Mutating a minibinder against a Leeia methyltransferase

The target was methylated-DNA--[protein]-cysteine S-methyltransferase from Leeia, or possibly one domain of it.

Target sequence: MWTLRFPFPDFSLGVRCSTDAVLEAAFLPVHSGEEGATVLANTVWQQLLQYRAQGQFCFTLPLQPEGTEHDRKVWQWLCQLPAGQPARYGEGAAVLGSSAQAVGNACGRNPIPLLIPCHRVVGQHGLGGFMQGRQEGPLSIKQWLLQHESRQASLFG

Starting binder sequence: SSEELELFARIQERVRAMVERVRRENPGASREELVRRADAEFDQIAEEAGVPQEELFASGDFMPPRQILAAQ

Structure prediction before any mutation:
Amino acid sequence: MWTLRFPFPDFSLGVRCSTDAVLEAAFLPVHSGEEGATVLANTVWQQLLQYRAQGQFCFTLPLQPEGTEHDRKVWQWLCQLPAGQPARYGEGAAVLGSSAQAVGNACGRNPIPLLIPCHRVVGQHGLGGFMQGRQEGPLSIKQWLLQHESRQASLFG
Amino acid sequence: SSEELELFARIQERVRAMVERVRRENPGASREELVRRADAEFDQIAEEAGVPQEELFASGDFMPPRQILAAQ
């Protein structure tokens, strides 16, 4: 089913590819990892290694997510968001002539999470609750990704 | 708040139960067909709860139907 399964500390990412494009991903339970056999799978694996090592790494993978026209516009906007600089749902709404709710709905329909970085969109109150959850237990995947992406500040100091 | 966390947990439980029912009722359906059916019911669950979907996803802990189906 999954072309590869890439390990992170407390979860894994399943990725499904055709010969030419990434089609789907999912957050899965922790796993030791399972590489794919194709040239694209190897490229995906190598870029995930770079991202795990450094959260500011920018993916350059061919993505082919299926969705409505609005979904695809939201996902394209998400892919422009820089690591470490999360945006708000209302910013996406303003850019696309949409609503925060419609942007959120499209984020929930994201077929390739992490690589289409829907985790980089936060709500007005979500930043506060997000950080509070971090203090009291294991990080959610979204919290981990955002924290991982923010750790690059020392590279420029 | 603890009240928001309890509400989100109850919504997540409803969504997981709904996804499992959709799978069970549609044997042989593709993942994309199951996702379409489950998303339609998720929209209704969120509307009935009075919680916009972006607030659910902002928490970072909420798993949408596609991710539930993909994780099996």

All structures and binding outcomes described here came from computational prediction, and none was measured.

Q67E, in helix 4 of the binder, was predicted to diminish binding sharply relative to the parent, meaning the best design so far and here the starting one. Q67 had rested against target A26 and hydrogen-bonded to the backbone of target F27. Glutamate has a similar shape but is charged and cannot donate a hydrogen bond, which may be why the variant could not be placed reliably on the target.

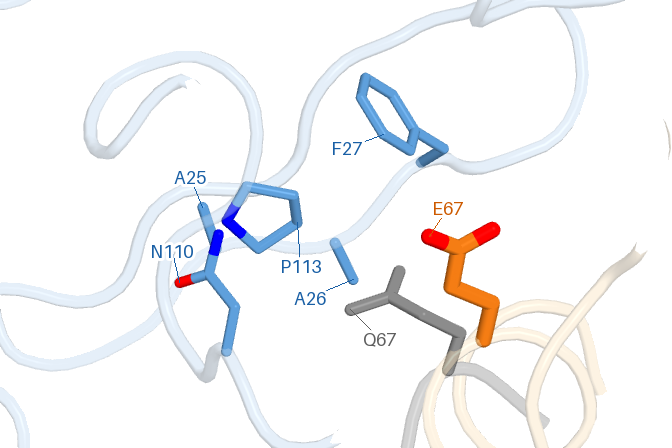
Q67E near target A26, F27 and P113, with the old side chain in gray, the new one in orange and target residues in blue. These views use one predicted model apiece and draw its polar contacts as dashes; some don't hold up in repeat predictions, and the text doesn't count them.

With R31T, in helix 2, predicted affinity decreased. Binder R31 had formed a salt bridge with target E24, whereas threonine only grazed that residue. A short, neutral side chain probably lacked both the reach and the charge to engage the carboxylate, and the arginine stayed.

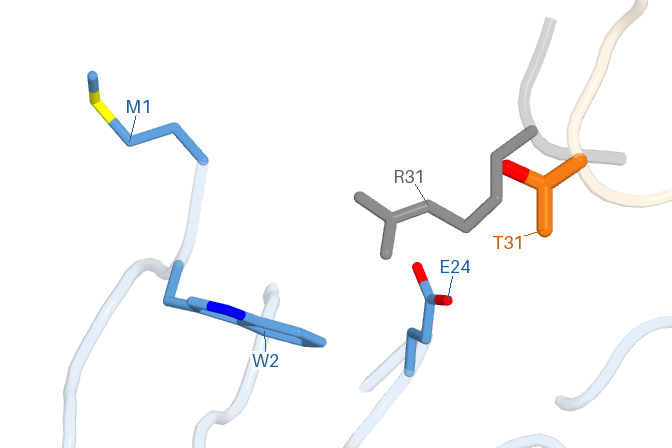
R31T beside target M1, W2 and E24.

Q67M had a strongly negative predicted effect. Methionine lay against target A26 and P113, but the hydrogen bond to the target F27 backbone disappeared, and binder E54 lost touch with target A100. Nonpolar contact apparently could not replace the glutamine amide in this parent.

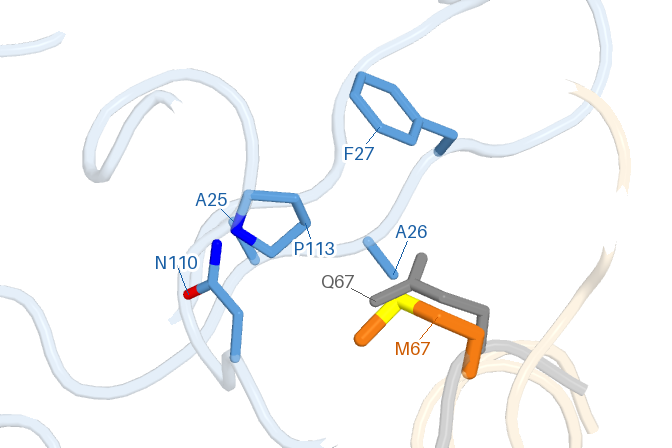
Q67M with target A26, F27 and P113.

For E54T+Q67M, predicted affinity decreased steeply. Binder E54, in helix 3, had stretched across target Y89, A100 and Q101, of which threonine retained only Y89. Binder M67 met target F27 and P113 without a hydrogen bond. Since Q67M was already very costly alone, the threonine's share could not be judged.

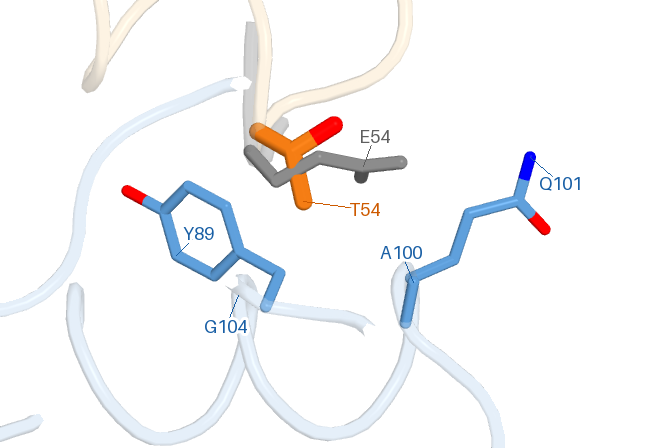
E54T facing target Y89, A100 and Q101.

R66Q, in helix 4, was predicted to diminish binding greatly. Binder R66 had paired with the charge of target E24 while leaning on target P111. Glutamine merely brushed the target stretch from G108 to P111. Together with R31T, this suggested that the area around target E24 favored long, positively charged partners.

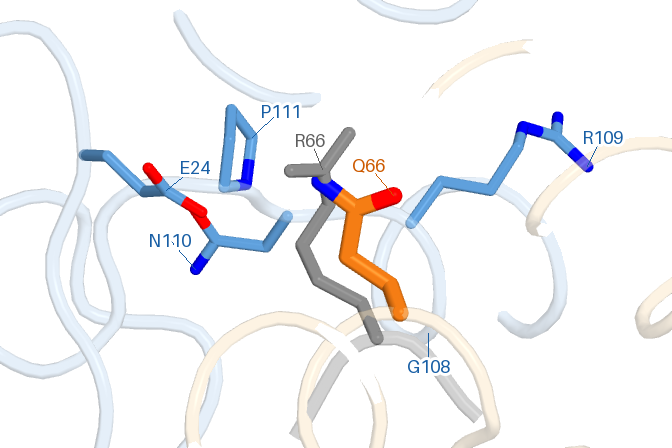
R66Q among target E24, R109, N110 and P111.

The predicted effect of E54N+R66P was strongly negative, and no dependable bound arrangement emerged. Asparagine shortened and neutralized binder position 54, while proline removed the arginine that had paired with target E24. Proline also lacks a backbone amide hydrogen and may have disturbed helix 4, although the mutations were not separated.

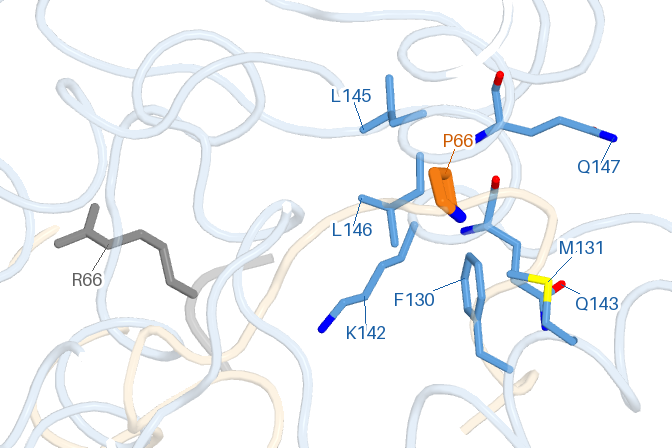
R66P, with the variant overlaid on the parent's pose, near target F130, M131, K142 and L146.

R31Y+P64Q brought a large decrease in predicted affinity. In the parent, R31 had formed its salt bridge with target E24, and the loop residue P64 had sat against target G108. The variant's position on the target was uncertain. Loss of the charge, a looser loop without the rigid proline, or both could have been responsible.

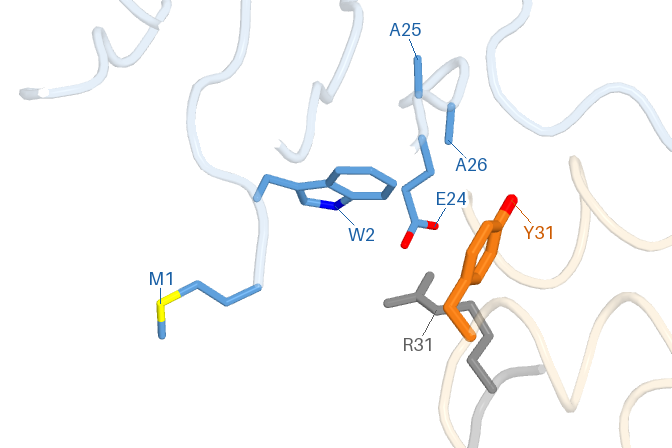
R31Y near target W2, E24 and A26.

Q72E left predicted affinity essentially unchanged and was not kept. Neither glutamine nor glutamate at the binder's C-terminus touched the target consistently. Binder E54 lost its contact with target A100 here too, so that loss alone was unlikely to explain the cost of Q67M.

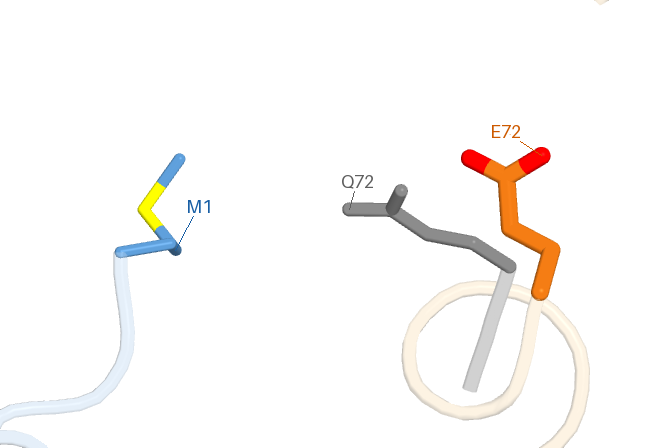
Q72E shown with target M1.

E54R+R66K was predicted to diminish binding severely, and the model gave no trustworthy placement. Lysine preserved the charge at binder position 66 but lacked arginine's broad hydrogen-bonding group. At position 54, arginine reversed the charge and added bulk beside target Y89 and Q101. Either could have mattered, so this pair did not settle whether lysine alone would serve.

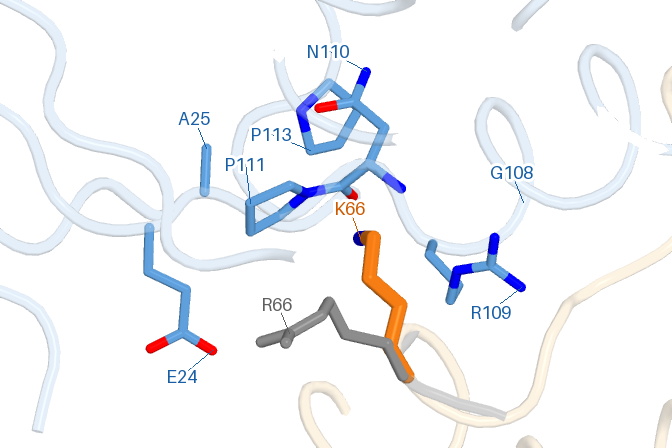
R66K near target E24, R109 and P111.

For R31Y+D61Y, the predicted effect was strongly negative. Binder Y31 touched target E24 and hydrogen-bonded to it, but could not form a salt bridge. In the binder loop, D61 had only skimmed target S140, and Y61 made similarly faint contact with target M131, P138 and L139. The added rings seemed to offer little in return for the charges removed.

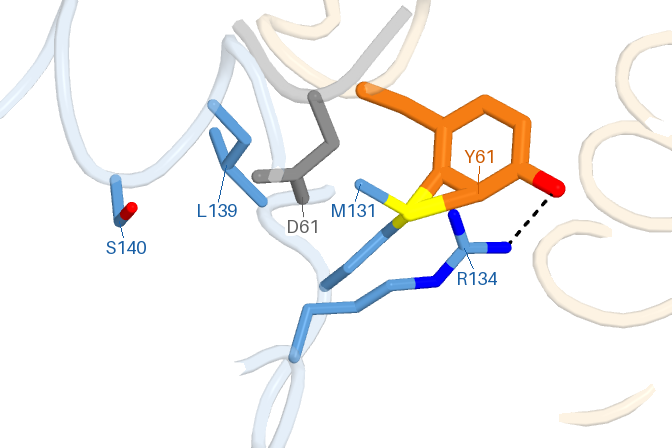
D61Y with target M131, L139 and S140.

Predicted affinity decreased greatly with E54K+R66M. Binder K54 still lay against target Y89 and A100 but no longer against Q101. Binder M66 lost the salt bridge to target E24 and made only glancing contact with target G108 through P111. That resembled R66Q, so position 66 may have accounted for much of the decrease.

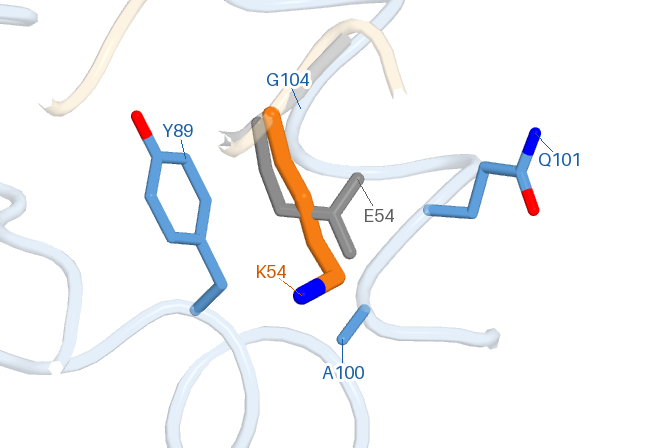
E54K beside target Y89, A100 and Q101.

F57A+A71F was predicted to diminish binding. In helix 3, binder F57 had covered target G104 and G108, where the absence of side chains leaves room for a ring. Alanine touched target Y89 instead and kept the backbone hydrogen bond to target K142. Binder A58 gained a backbone hydrogen bond to target Y89, while binder G60 lost its own to target S140. In helix 4, F71 settled against target F27, L28 and P29, a patch the alanine had hardly reached. The added contacts apparently did not offset the losses, and the starting design remained the parent.

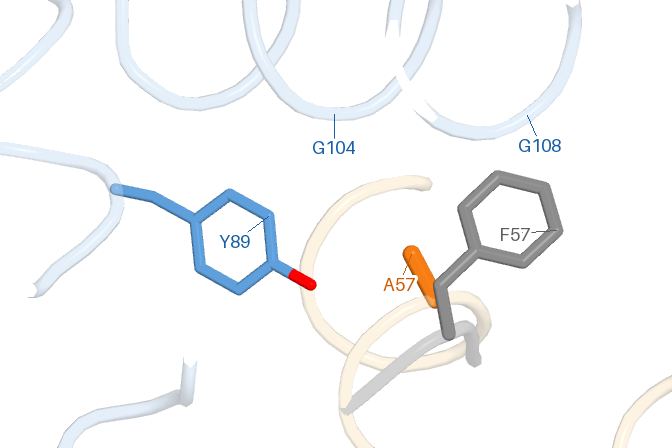
F57A facing target Y89, G104 and G108.

R31K+A70P had a strongly negative predicted effect, with no reliable model of the complex. Binder A70 had sat at the fringe of target W2, E24, A26 and L28. Proline there could have distorted helix 4, and lysine at binder position 31 could have paired less well with target E24, but their effects could not be told apart.

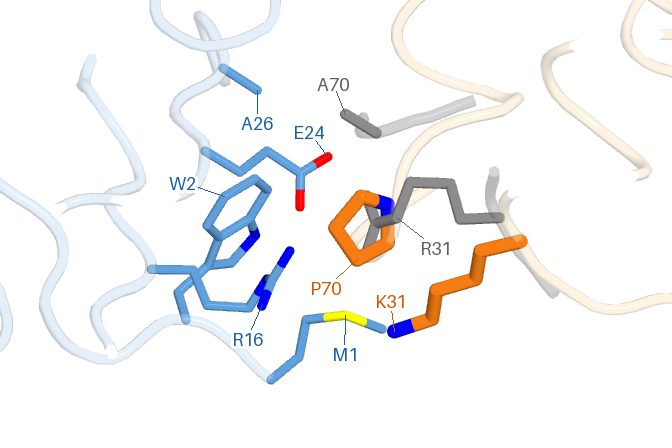
R31K+A70P, with the variant overlaid on the parent's pose, near target W2, R16, E24 and A26.

S2T+D39E was predicted to boost binding, and this variant became the parent. Binder position 2, in helix 1, had no lasting target contact before or after. Position 39, in helix 2, lay against target R109 as either acid, and binder R31 now came close to the like-charged target R16. These contacts did not clearly explain the gain. The longer glutamate may have approached target R109 more comfortably, but neither mutation was tested alone.

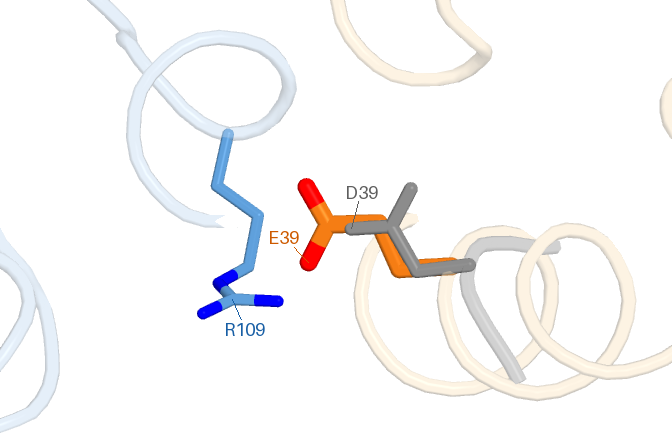
D39E next to target R109.

With E54D+Q67L, predicted affinity decreased sharply from that of the new parent, and the binder's placement became uncertain. Aspartate shortened the side chain that had met target Y89 and Q101. Leucine, like methionine earlier, could not supply the side-chain hydrogen bond from binder position 67 to the target F27 backbone.

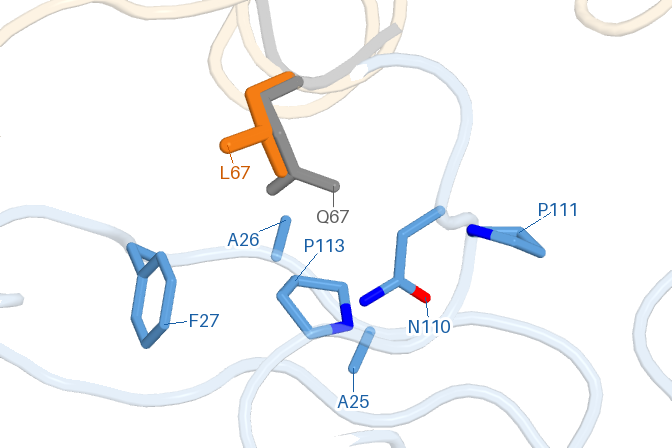
Q67L, with the variant overlaid on the parent's pose, near target A26, F27 and P113.

E54D alone had a positive predicted effect and was carried forward. Binder D54 fitted against target Y89, A100 and Q101, while binder L5 gained contact with target R134 and binder P52 with target Q101. The shorter acid may have let this region sit closer to the target. The result also pointed to Q67L as the liability in the preceding pair, showing how one mutation can mask the benefit of another.

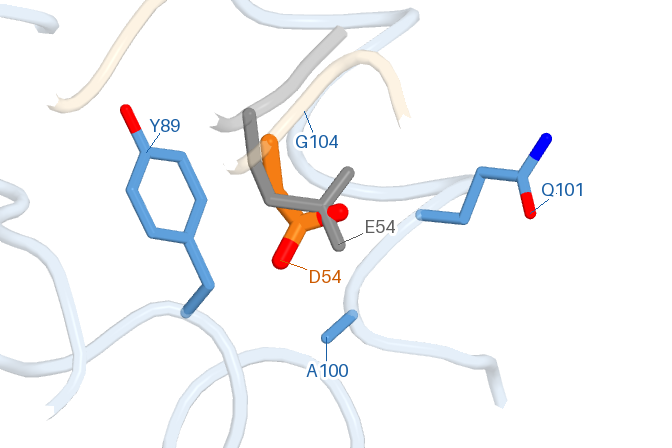
E54D among target Y89, A100 and Q101.

A70E, in helix 4, was predicted to diminish binding greatly and was discarded. In this parent, A70 rested on target W2. The variant had no convincing bound position, plausibly because a larger, charged side chain was crowded against the tryptophan and repelled by nearby target E24.

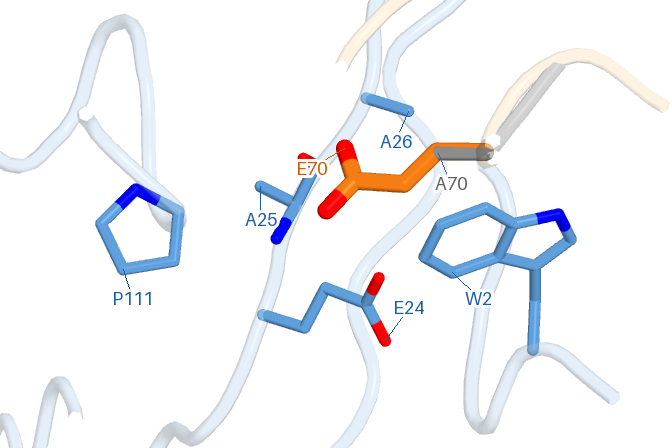
A70E, with the variant overlaid on the parent's pose, near target W2, E24 and A26.

Predicted affinity increased with F57H+P64F, and both mutations entered the parent. Where binder F57 had covered target G104 and G108, H57 nestled against target Y89, C107 and C118. It hydrogen-bonded to that tyrosine and kept the backbone bond to target K142. Binder F64 lay on target G108 as the proline had, and binder A58 gained packing and a backbone hydrogen bond with target Y89. A polar ring may have suited the tyrosine's surroundings while phenylalanine covered the glycine, but neither mutation could be credited separately. The gain came even though binder L5 left target R134 and binder Q67 let go of target A26 and F27.

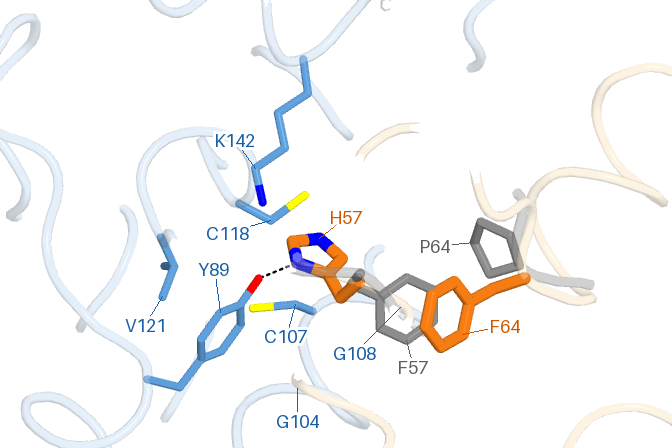
F57H+P64F with target Y89, C107, G108, C118 and K142.

The predicted effect of D54E+H57F was strongly negative, so the parent was retained. Binder E54 kept target Y89 and Q101 but lost A100. Binder F57 touched the same target Y89, C107 and C118 as histidine had, without the hydrogen bond to Y89 or the backbone bond to target K142. Also lost were the salt bridge from binder E39 to target R109, the hydrogen bond from binder D43 to target N105, and the contact of binder P52 with target Q101. Together, D54 and H57 appeared to help seat a wider part of the interface.

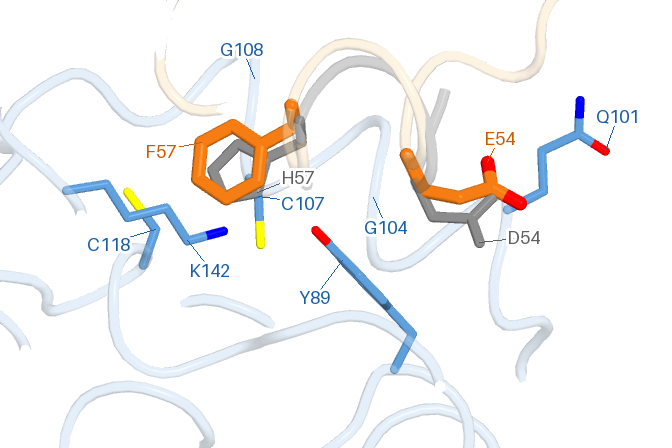
D54E+H57F near target Y89, Q101, C107, C118 and K142.

The best design overall carried S2T+D39E+E54D+F57H+P64F. Its predicted binding was far better than that of the starting design, and its interface was modelled with confidence.

Final binder sequence: STEELELFARIQERVRAMVERVRRENPGASREELVRRAEAEFDQIAEEAGVPQDELHASGDFMFPRQILAAQ

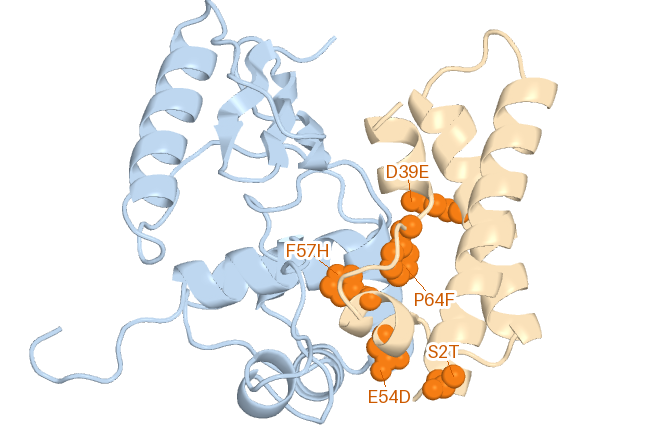
The whole final complex, with the target in pale blue, the binder in pale orange and side chains that differ from the start as orange spheres.

Against this target, the predictions favored a binder whose helix 3 fitted closely around target Y89. That meant a short acid at binder position 54, a ring able to hydrogen-bond at 57, and an alanine at 58 with its backbone available to the tyrosine. Binder P52 supported this region against target Q101, as did the polar binder residues D43 and Q53 through hydrogen bonds to target N105. Phenylalanine at binder position 64 over target G108 and glutamate at 39 opposite target R109 also belonged to the favored design, though each, like H57, arrived with another mutation.

The predictions also favored arginine at binder positions 31 and 66. In the final model, R31 paired with target E24, while R66 lay against target P111 and hydrogen-bonded to the target R109 backbone. Every variant that replaced either arginine fared worse, as did every one that replaced binder Q67, although that glutamine was tested only before its contacts faded. The other changes to avoid, on these predictions, were an acid in place of the small alanine at binder position 70 and, judging only from paired mutations, proline in helix 4 or a positive charge at position 54.